# Nanobody mutations against bacterial ribose-5-phosphate isomerase B

Target, ribose-5-phosphate isomerase B: MKIAIGNDHAGTDYKLAIVGLLKSMSIEITNYGTDTIDSVDYADFVHPVATDVHNDDVDFGIIICGSGNGASMTANKHQKVRCALCWTKEIVQLSREHNDANILSIPARFVSLPQALEMVKTFLDTPFEGGRHERRIEKIPCS

Starting nanobody, numbered sequentially along the chain: EVQLVESGGGLVQAGGSLRLSCVASGITDEGLIMAWYRQPPGNERDWVATIINERTFYADSVKGRFTVSRDNAKNTLYLQMNSLEPEDTATYYCWDFDTDIWGQGTLVTVSS

Here is the predicted structure of the unmutated complex.
């Protein structure tokens, strides 16, 4: 399993913790940063993640920002990306089961660190259900 | 079987210090990710601190005052609490991420 991860400065601690979790699971990681607390523009770190997911170069993406909204909007400009902004374990589970989400967006200011770690584990462990959901998600891309 | 047992709680005056211990047994994955939570009287359980391998992370309300650490040889997680305030009064719980197991809790009371 291969995962691309990216964050703005609000997400750096959460990203470092998530990388630790993923390494403990022997997952191959592409870390696009940022790795510091210096202010950055979220789009510069989200687009590389979304590009890898769009091109099937990784299995999943994870993006972490303050509210997660700008990051999610950025990721969802990529035609094959289905980015889900999630703040509970249940929303994450449904995003996988029903929507085949391929990028998890984590709002670091609104979830605790252990909650974020549980969300990542749920995202990776939950399969897409397929069936009627397949046809619905095929309508998400424009044109 | 996994078991977590907290100790070290008690009554302390504001400005004081306590060290909590959590002895873990039966953790086969070395307890890579462990955390401390606290539940103030009449409130929900709040996250306090997490240790992931060698890295530590803290809630804003305790940064600079609390330190989480562990001794892998003793399978023990510690929480050093300094500069205690009355709002730190709570039952403190140890938690293991992989098993989702909680300890029984240890009560910390901080008097003014």
């Amino acid at each position: 399993m291969k995962i691309a991860i990216g964050n703005d400065h609000a997400g750096t601690d959460y990203k470092l913790a998530i990388v630790g979790l993923l390494k403990s699971m022997s997952i191959e990681i592409t870390n696009y940063g940022t790795d510091t607390i210096d202010s950055v523009d979220y789009a510069d770190f989200v687009h590389p993640v979304a590009t890898d997911v769009h091109n099937d170069d990784v299995d999943f993406g994870i993006i972490i920002c303050g509210s997660g909204n700008g990051a999610s909007m950025t990721a969802n400009k990529h035609q094959k990306v289905r980015c889900a902004l999630c703040w509970t374990k249940e929303i994450v589970q449904l995003s996988r089961e029903h929507n085949d989400a391929n990028i998890l967006s984590i709002p670091a200011r609104f979830v605790s660190l252990p909650q974020a770690l549980e969300m990542v584990k749920t995202f990776l462990d939950t399969p897409f259900e397929g069936g009627r959901h397949e046809r619905r998600i095929e309508k998400i891309p424009c044109s | 079987e996994v078991q977590l047992v907290e100790s070290g709680g008690g009554l302390v005056q504001a400005g004081g210090s306590l060290r909590l211990s959590c002895v873990a047994s039966g953790i086969t994955d070395e307890g890579l990710i462990m955390a401390w939570y606290r539940q103030p009287p009449g409130n929900e359980r709040d996250w306090v601190a997490t240790i992931i391998n060698e890295r530590t992370f803290y809630a804003d309300s305790v940064k600079g005052r609390f330190t989480v650490s562990r001794d892998n040889a003793k399978n023990t997680l510690y929480l050093q609490m300094n500069s205690l305030e009355p709002e730190d009064t709570a039952t403190y719980y140890c938690w293991d991420f992989d098993t989702d197991i909680w300890g029984q809790g240890t009560l910390v009371t901080v008097s003014s």

All structures and outcomes here were computed by prediction, and no binding was measured.

## Round 1: I33V+R55L+F97L

The binder's I33, in CDR1, lay against target L21, and its R55, in CDR2, against target L16. F97, in CDR3, contacted target L21, L117, E118 and K121.

Together, the mutations were predicted to improve binding greatly, and all three were carried forward. V33 grazed target L21 and L117, L55 grazed L16 and G20, and L97 kept L117, E118 and K121. The binder's F57 also gained target L16. Smaller aliphatic side chains may have settled more easily against these helices, though no single mutation could be credited.

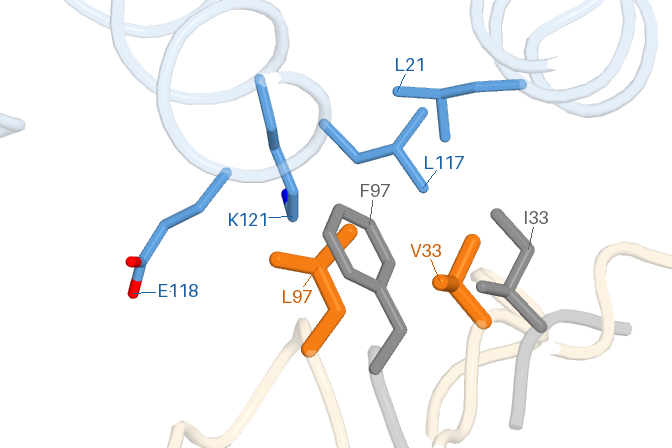
F97L and I33V are shown with target L21, L117, E118 and K121, with old side chains in gray, new ones in orange and target residues in blue. These views use one predicted model apiece and draw its polar contacts as dashes; only those that persist from model to model count as bonds in the text.

## Round 2: I52K

In CDR2, the binder's I52 rested on target A17, G20 and L117.

Lysine here was predicted to impair binding severely, so I52 stayed. The variant had no reliable placement on the target. A long, charged side chain probably suited this nonpolar patch poorly, since nothing in it could offset the cost of burying a charge.

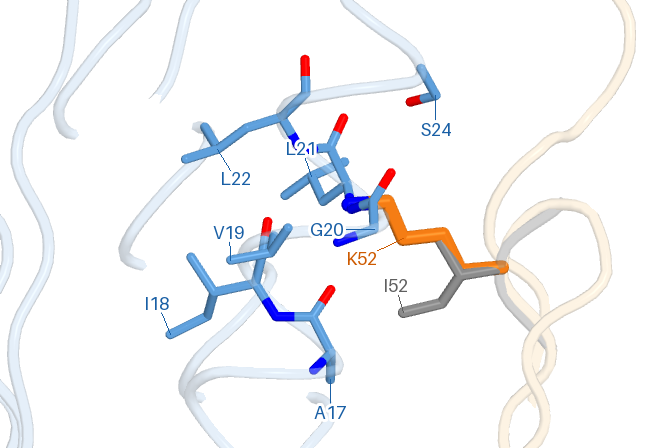
I52K is overlaid on the earlier design's pose, near target A17, G20 and L21.

## Round 3: L32V

The binder's L32, in CDR1, had touched target S24 at the start but had no consistent contact in the best design so far.

The mutation was predicted to improve binding and was kept. V32 rested against target S24. Valine is shorter and less flexible than leucine, which may have made that contact steadier.

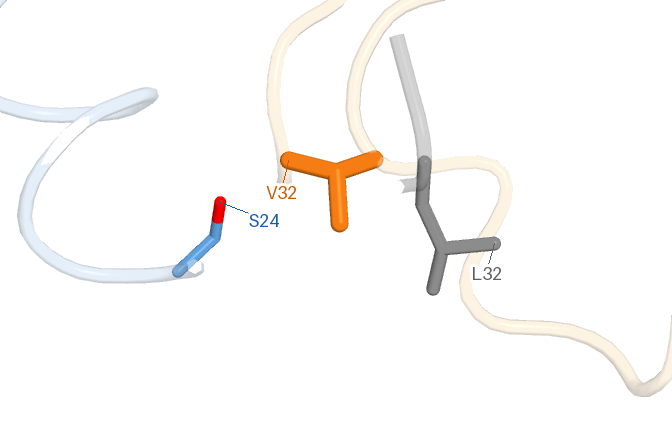
L32V is shown beside target S24.

## Round 4: V33L+L55E+F57Y

The binder's V33 lightly touched target L21 and L117, and L55 now sat against target L16. F57, in CDR2, covered target D13, L16, A17 and L113.

A large loss of binding was predicted, and the set was discarded. No dependable complex emerged. The mutations added bulk, a charge and a hydroxyl beside mostly nonpolar residues, but this round alone could not separate their effects.

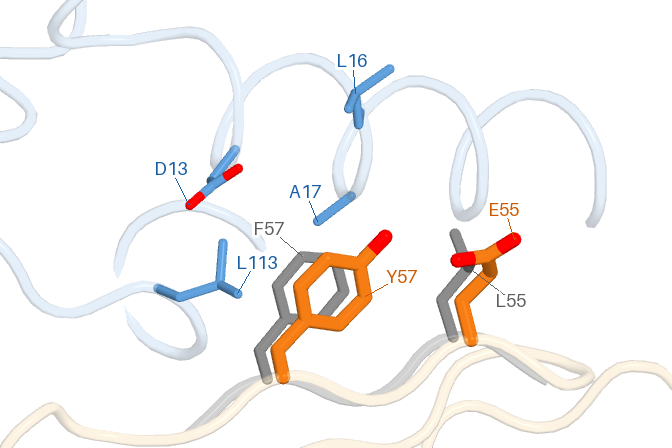
F57Y and L55E are shown with target D13, L16, A17 and L113.

## Round 5: F57Y

This round changed only the binder's F57, whose ring spanned target D13, L16, A17 and L113.

Tyrosine was predicted to impair binding sharply, and F57 was retained. The binder's position became uncertain. Tyrosine differs by just one hydroxyl, which may have lacked room or a well-placed hydrogen-bond partner. This mutation alone could have accounted for the loss in round 4.

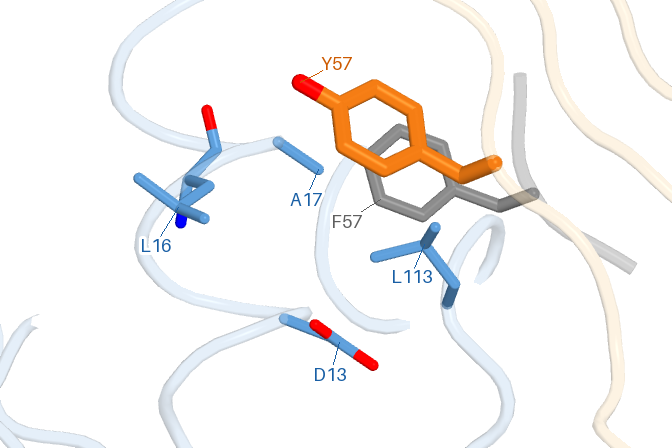
F57Y is shown with target D13, L16, A17 and L113.

## Round 6: F57G

Glycine removed the binder's F57 side chain, which had reached target D13, L16, A17 and L113.

Predicted binding fell steeply, and the mutation was dropped. G57 only brushed target L113, while the binder's Y37 (framework) and W95 (CDR3) both lost target P114. The ring therefore seemed to fill its own site and also hold the binder in position for other contacts.

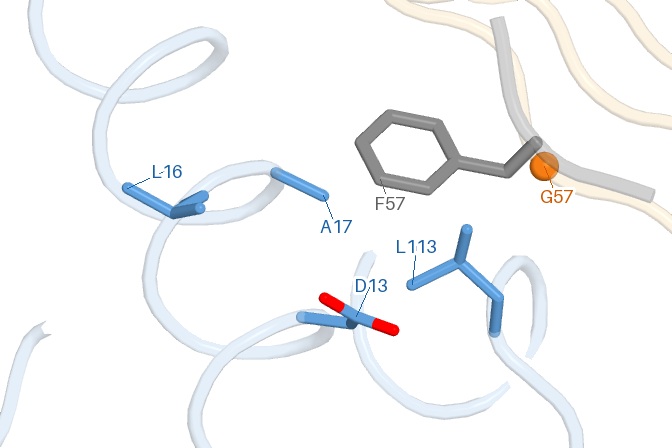
F57G is shown with target D13, L16, A17 and L113.

## Round 7: I52Y

Tyrosine replaced the binder's I52, which lay over target A17, G20 and L117.

This was predicted to impair binding heavily and was not kept. No trustworthy arrangement of the two chains resulted. Alanine and glycine let a partner approach a helix closely, so a large ring probably crowded the target's backbone.

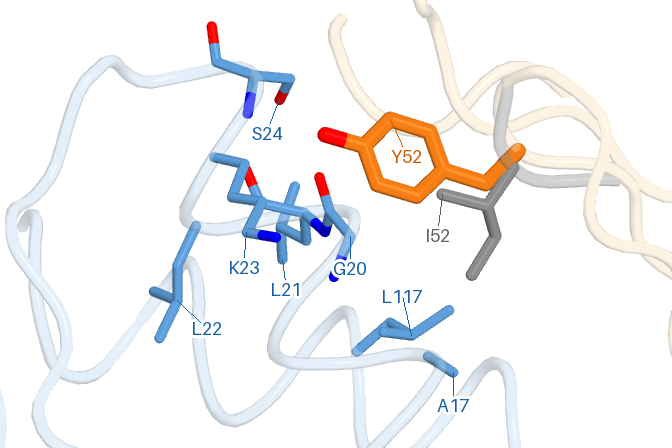
I52Y is overlaid on the earlier design's pose, near target A17, G20, L21 and L117.

## Round 8: V33L

The binder's V33, in slight contact with target L21 and L117, was mutated on its own.

Binding was predicted to be far weaker, so valine remained. The variant could not be placed with confidence, which the old, light contacts did not readily explain. Shape may have mattered: valine and the original isoleucine branch at the beta carbon, whereas leucine branches farther out. Round 4 had thus contained at least two separately damaging mutations.

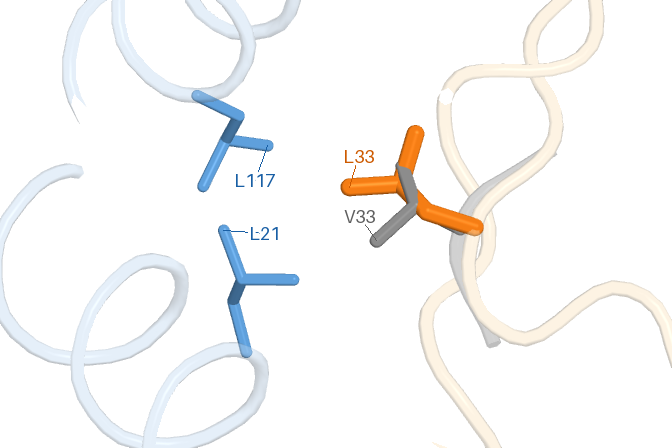
V33L is shown with target L21 and L117.

## Round 9: V32L+L97F+D98E

The binder's V32 touched target S24, and L97 now lay against target L21, L117, E118 and K121. D98, in CDR3, just reached target K121.

The combination was predicted to impair binding greatly and was set aside. It gave no reliable bound arrangement. Two of the mutations restored starting residues, plausibly undoing earlier gains, but both had been compatible with a complex at the start. The contribution of D98E remained unknown.

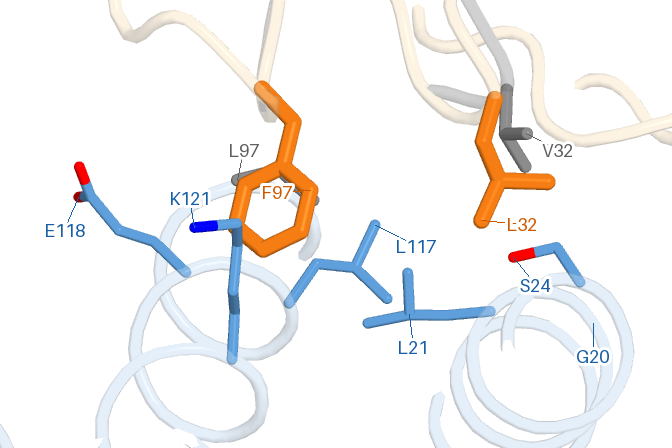
L97F and V32L are overlaid on the earlier design's pose, near target L21, S24, L117, E118 and K121.

## Round 10: D100E

In CDR3, the binder's D100 sat close to target E118, another negative charge.

The mutation was predicted to leave binding essentially unchanged, and D100 stayed. E100 formed a salt bridge with target K89 but remained near E118. The attraction may have been offset by the continuing repulsion, or may have been worth little in competition with water.

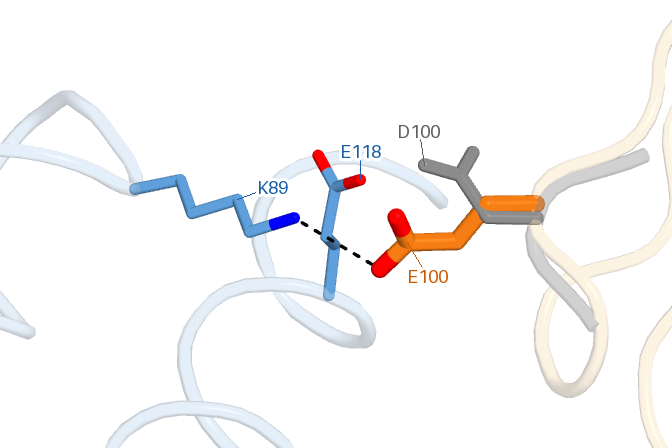
D100E is shown with target K89 and E118.

## Round 11: F57Y+L97T+D98N

The binder's F57 contacted target D13, L16, A17 and L113, while L97 contacted target L21, L117, E118 and K121. D98 skimmed target K121.

These mutations were predicted to impair binding severely, and none was kept. The modelled complex was unreliable. F57Y had been enough to cause such a loss in round 5, so little could be concluded about L97T or D98N.

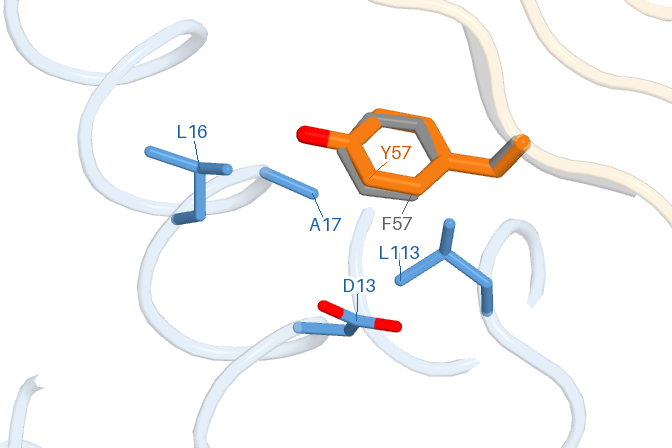
F57Y is overlaid on the earlier design's pose, near target D13, L16, A17 and L113.

## Round 12: I52N

Asparagine took the place of the binder's I52, against target A17, G20 and L117.

The prediction was a major impairment of binding, and isoleucine stayed. The binder found no well-defined position. Asparagine is no larger than isoleucine, so bulk alone could not explain the losses here. Its amide probably gave up hydrogen bonds to water without finding replacements.

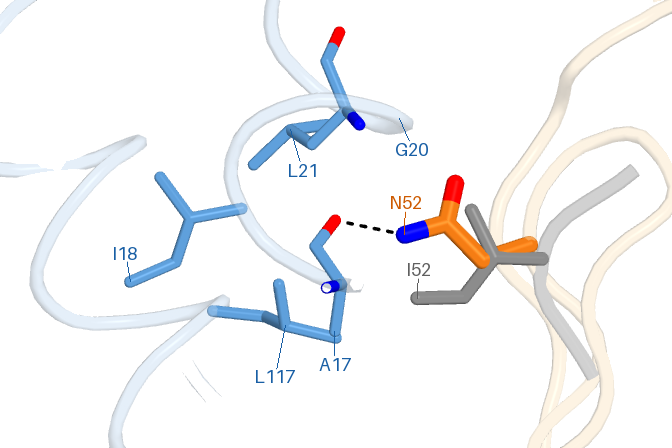
I52N is shown with target A17, G20, L21 and L117.

## Round 13: I52V

Valine shortened the binder's I52, which touched target A17, G20 and L117, by one carbon.

This was predicted to improve binding greatly, and the variant became the best design so far. V52 kept only target G20, but the binder's T50 gained target L113 and W95 gained target E118. A smaller, still nonpolar side chain may have let the binder seat more closely elsewhere. That reading also fitted the losses with lysine, tyrosine and asparagine, each larger or more polar.

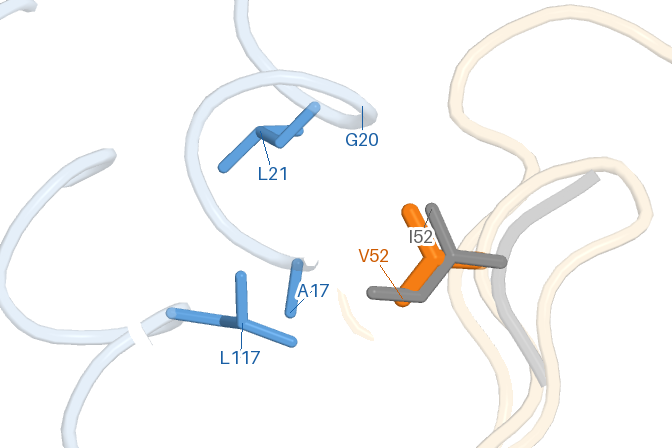
I52V is shown with target A17, G20, L21 and L117.

## Round 14: L97Y

The binder's L97 nestled among target L21, L117, E118 and K121.

With tyrosine there, binding was predicted to be much worse, so leucine was retained. No convincing complex formed. The starting phenylalanine had fitted this site, so a ring was not excluded outright, but tyrosine's extra length and polar tip may have been too much for the interface as it now stood.

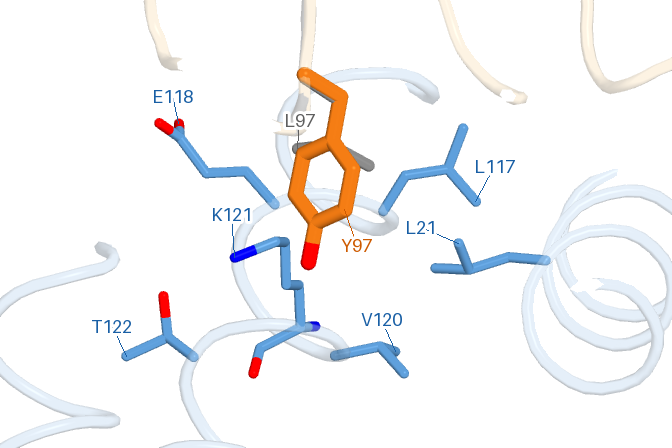
L97Y is overlaid on the earlier design's pose, near target L21, L117, E118 and K121.

## Round 15: L55Y+F57R+L97Y

The binder's L55 lay on target L16, and F57 on target D13, L16, A17 and L113. L97 met target L21, L117, E118 and K121.

The set was predicted to impair binding drastically and was discarded. The binder's placement was again uncertain. L97Y alone had sufficed for a large loss. Arginine at 57 might also have suited its mostly nonpolar neighbors poorly, but neither F57R nor L55Y was tested separately.

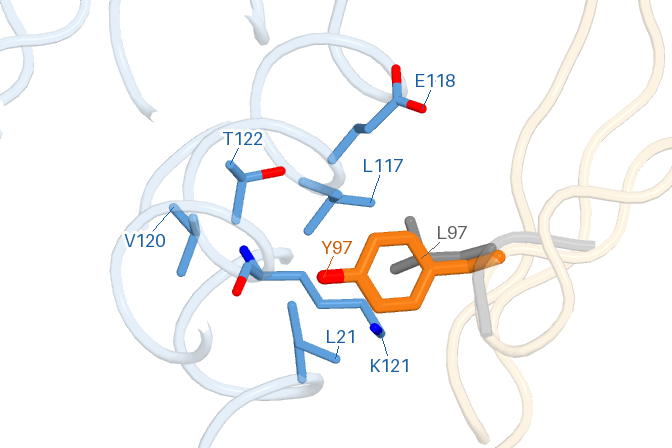
L97Y is overlaid on the earlier design's pose, near target L21, L117, E118 and K121.

## The final design

The best design overall came from round 13 and carried L32V+I33V+I52V+R55L+F97L. Its interface was modelled with confidence, and it was predicted to bind far better than the start.

Final sequence: EVQLVESGGGLVQAGGSLRLSCVASGITDEGVVMAWYRQPPGNERDWVATIVNELTFYADSVKGRFTVSRDNAKNTLYLQMNSLEPEDTATYYCWDLDTDIWGQGTLVTVSS

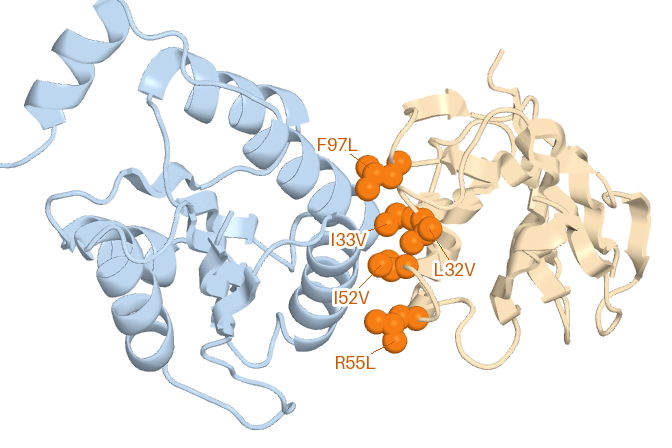
The final complex is shown with the target in pale blue, the binder in pale orange and side chains that differ from the start as orange spheres.

## What the target wants from a binder

The predictions favored compact, nonpolar side chains against a largely helical surface. In the binder's CDR1, valine suited position 32, against target S24, and position 33, against target L117. In CDR2, they favored valine at 52 over target G20 and phenylalanine at 57 across target D13, L16, A17 and L113. Leucine served at 55, on target L16, and at 97, among target L21, L117, E118 and K121, although both arrived in a combined change.

The binder's Y37, W47, T50 and W95 supplied further contacts around target S112, L113, P114 and E118, but were never varied. Its D100 ended with a salt bridge to target K89 while still near E118, and glutamate there had offered no predicted gain.

The predictions argued against large or polar residues at binder position 52, leucine at 33, tyrosine at 57 or 97, and removal of the ring at 57. They favored close fit above all, with a single carbon or hydroxyl enough to shift predicted binding greatly.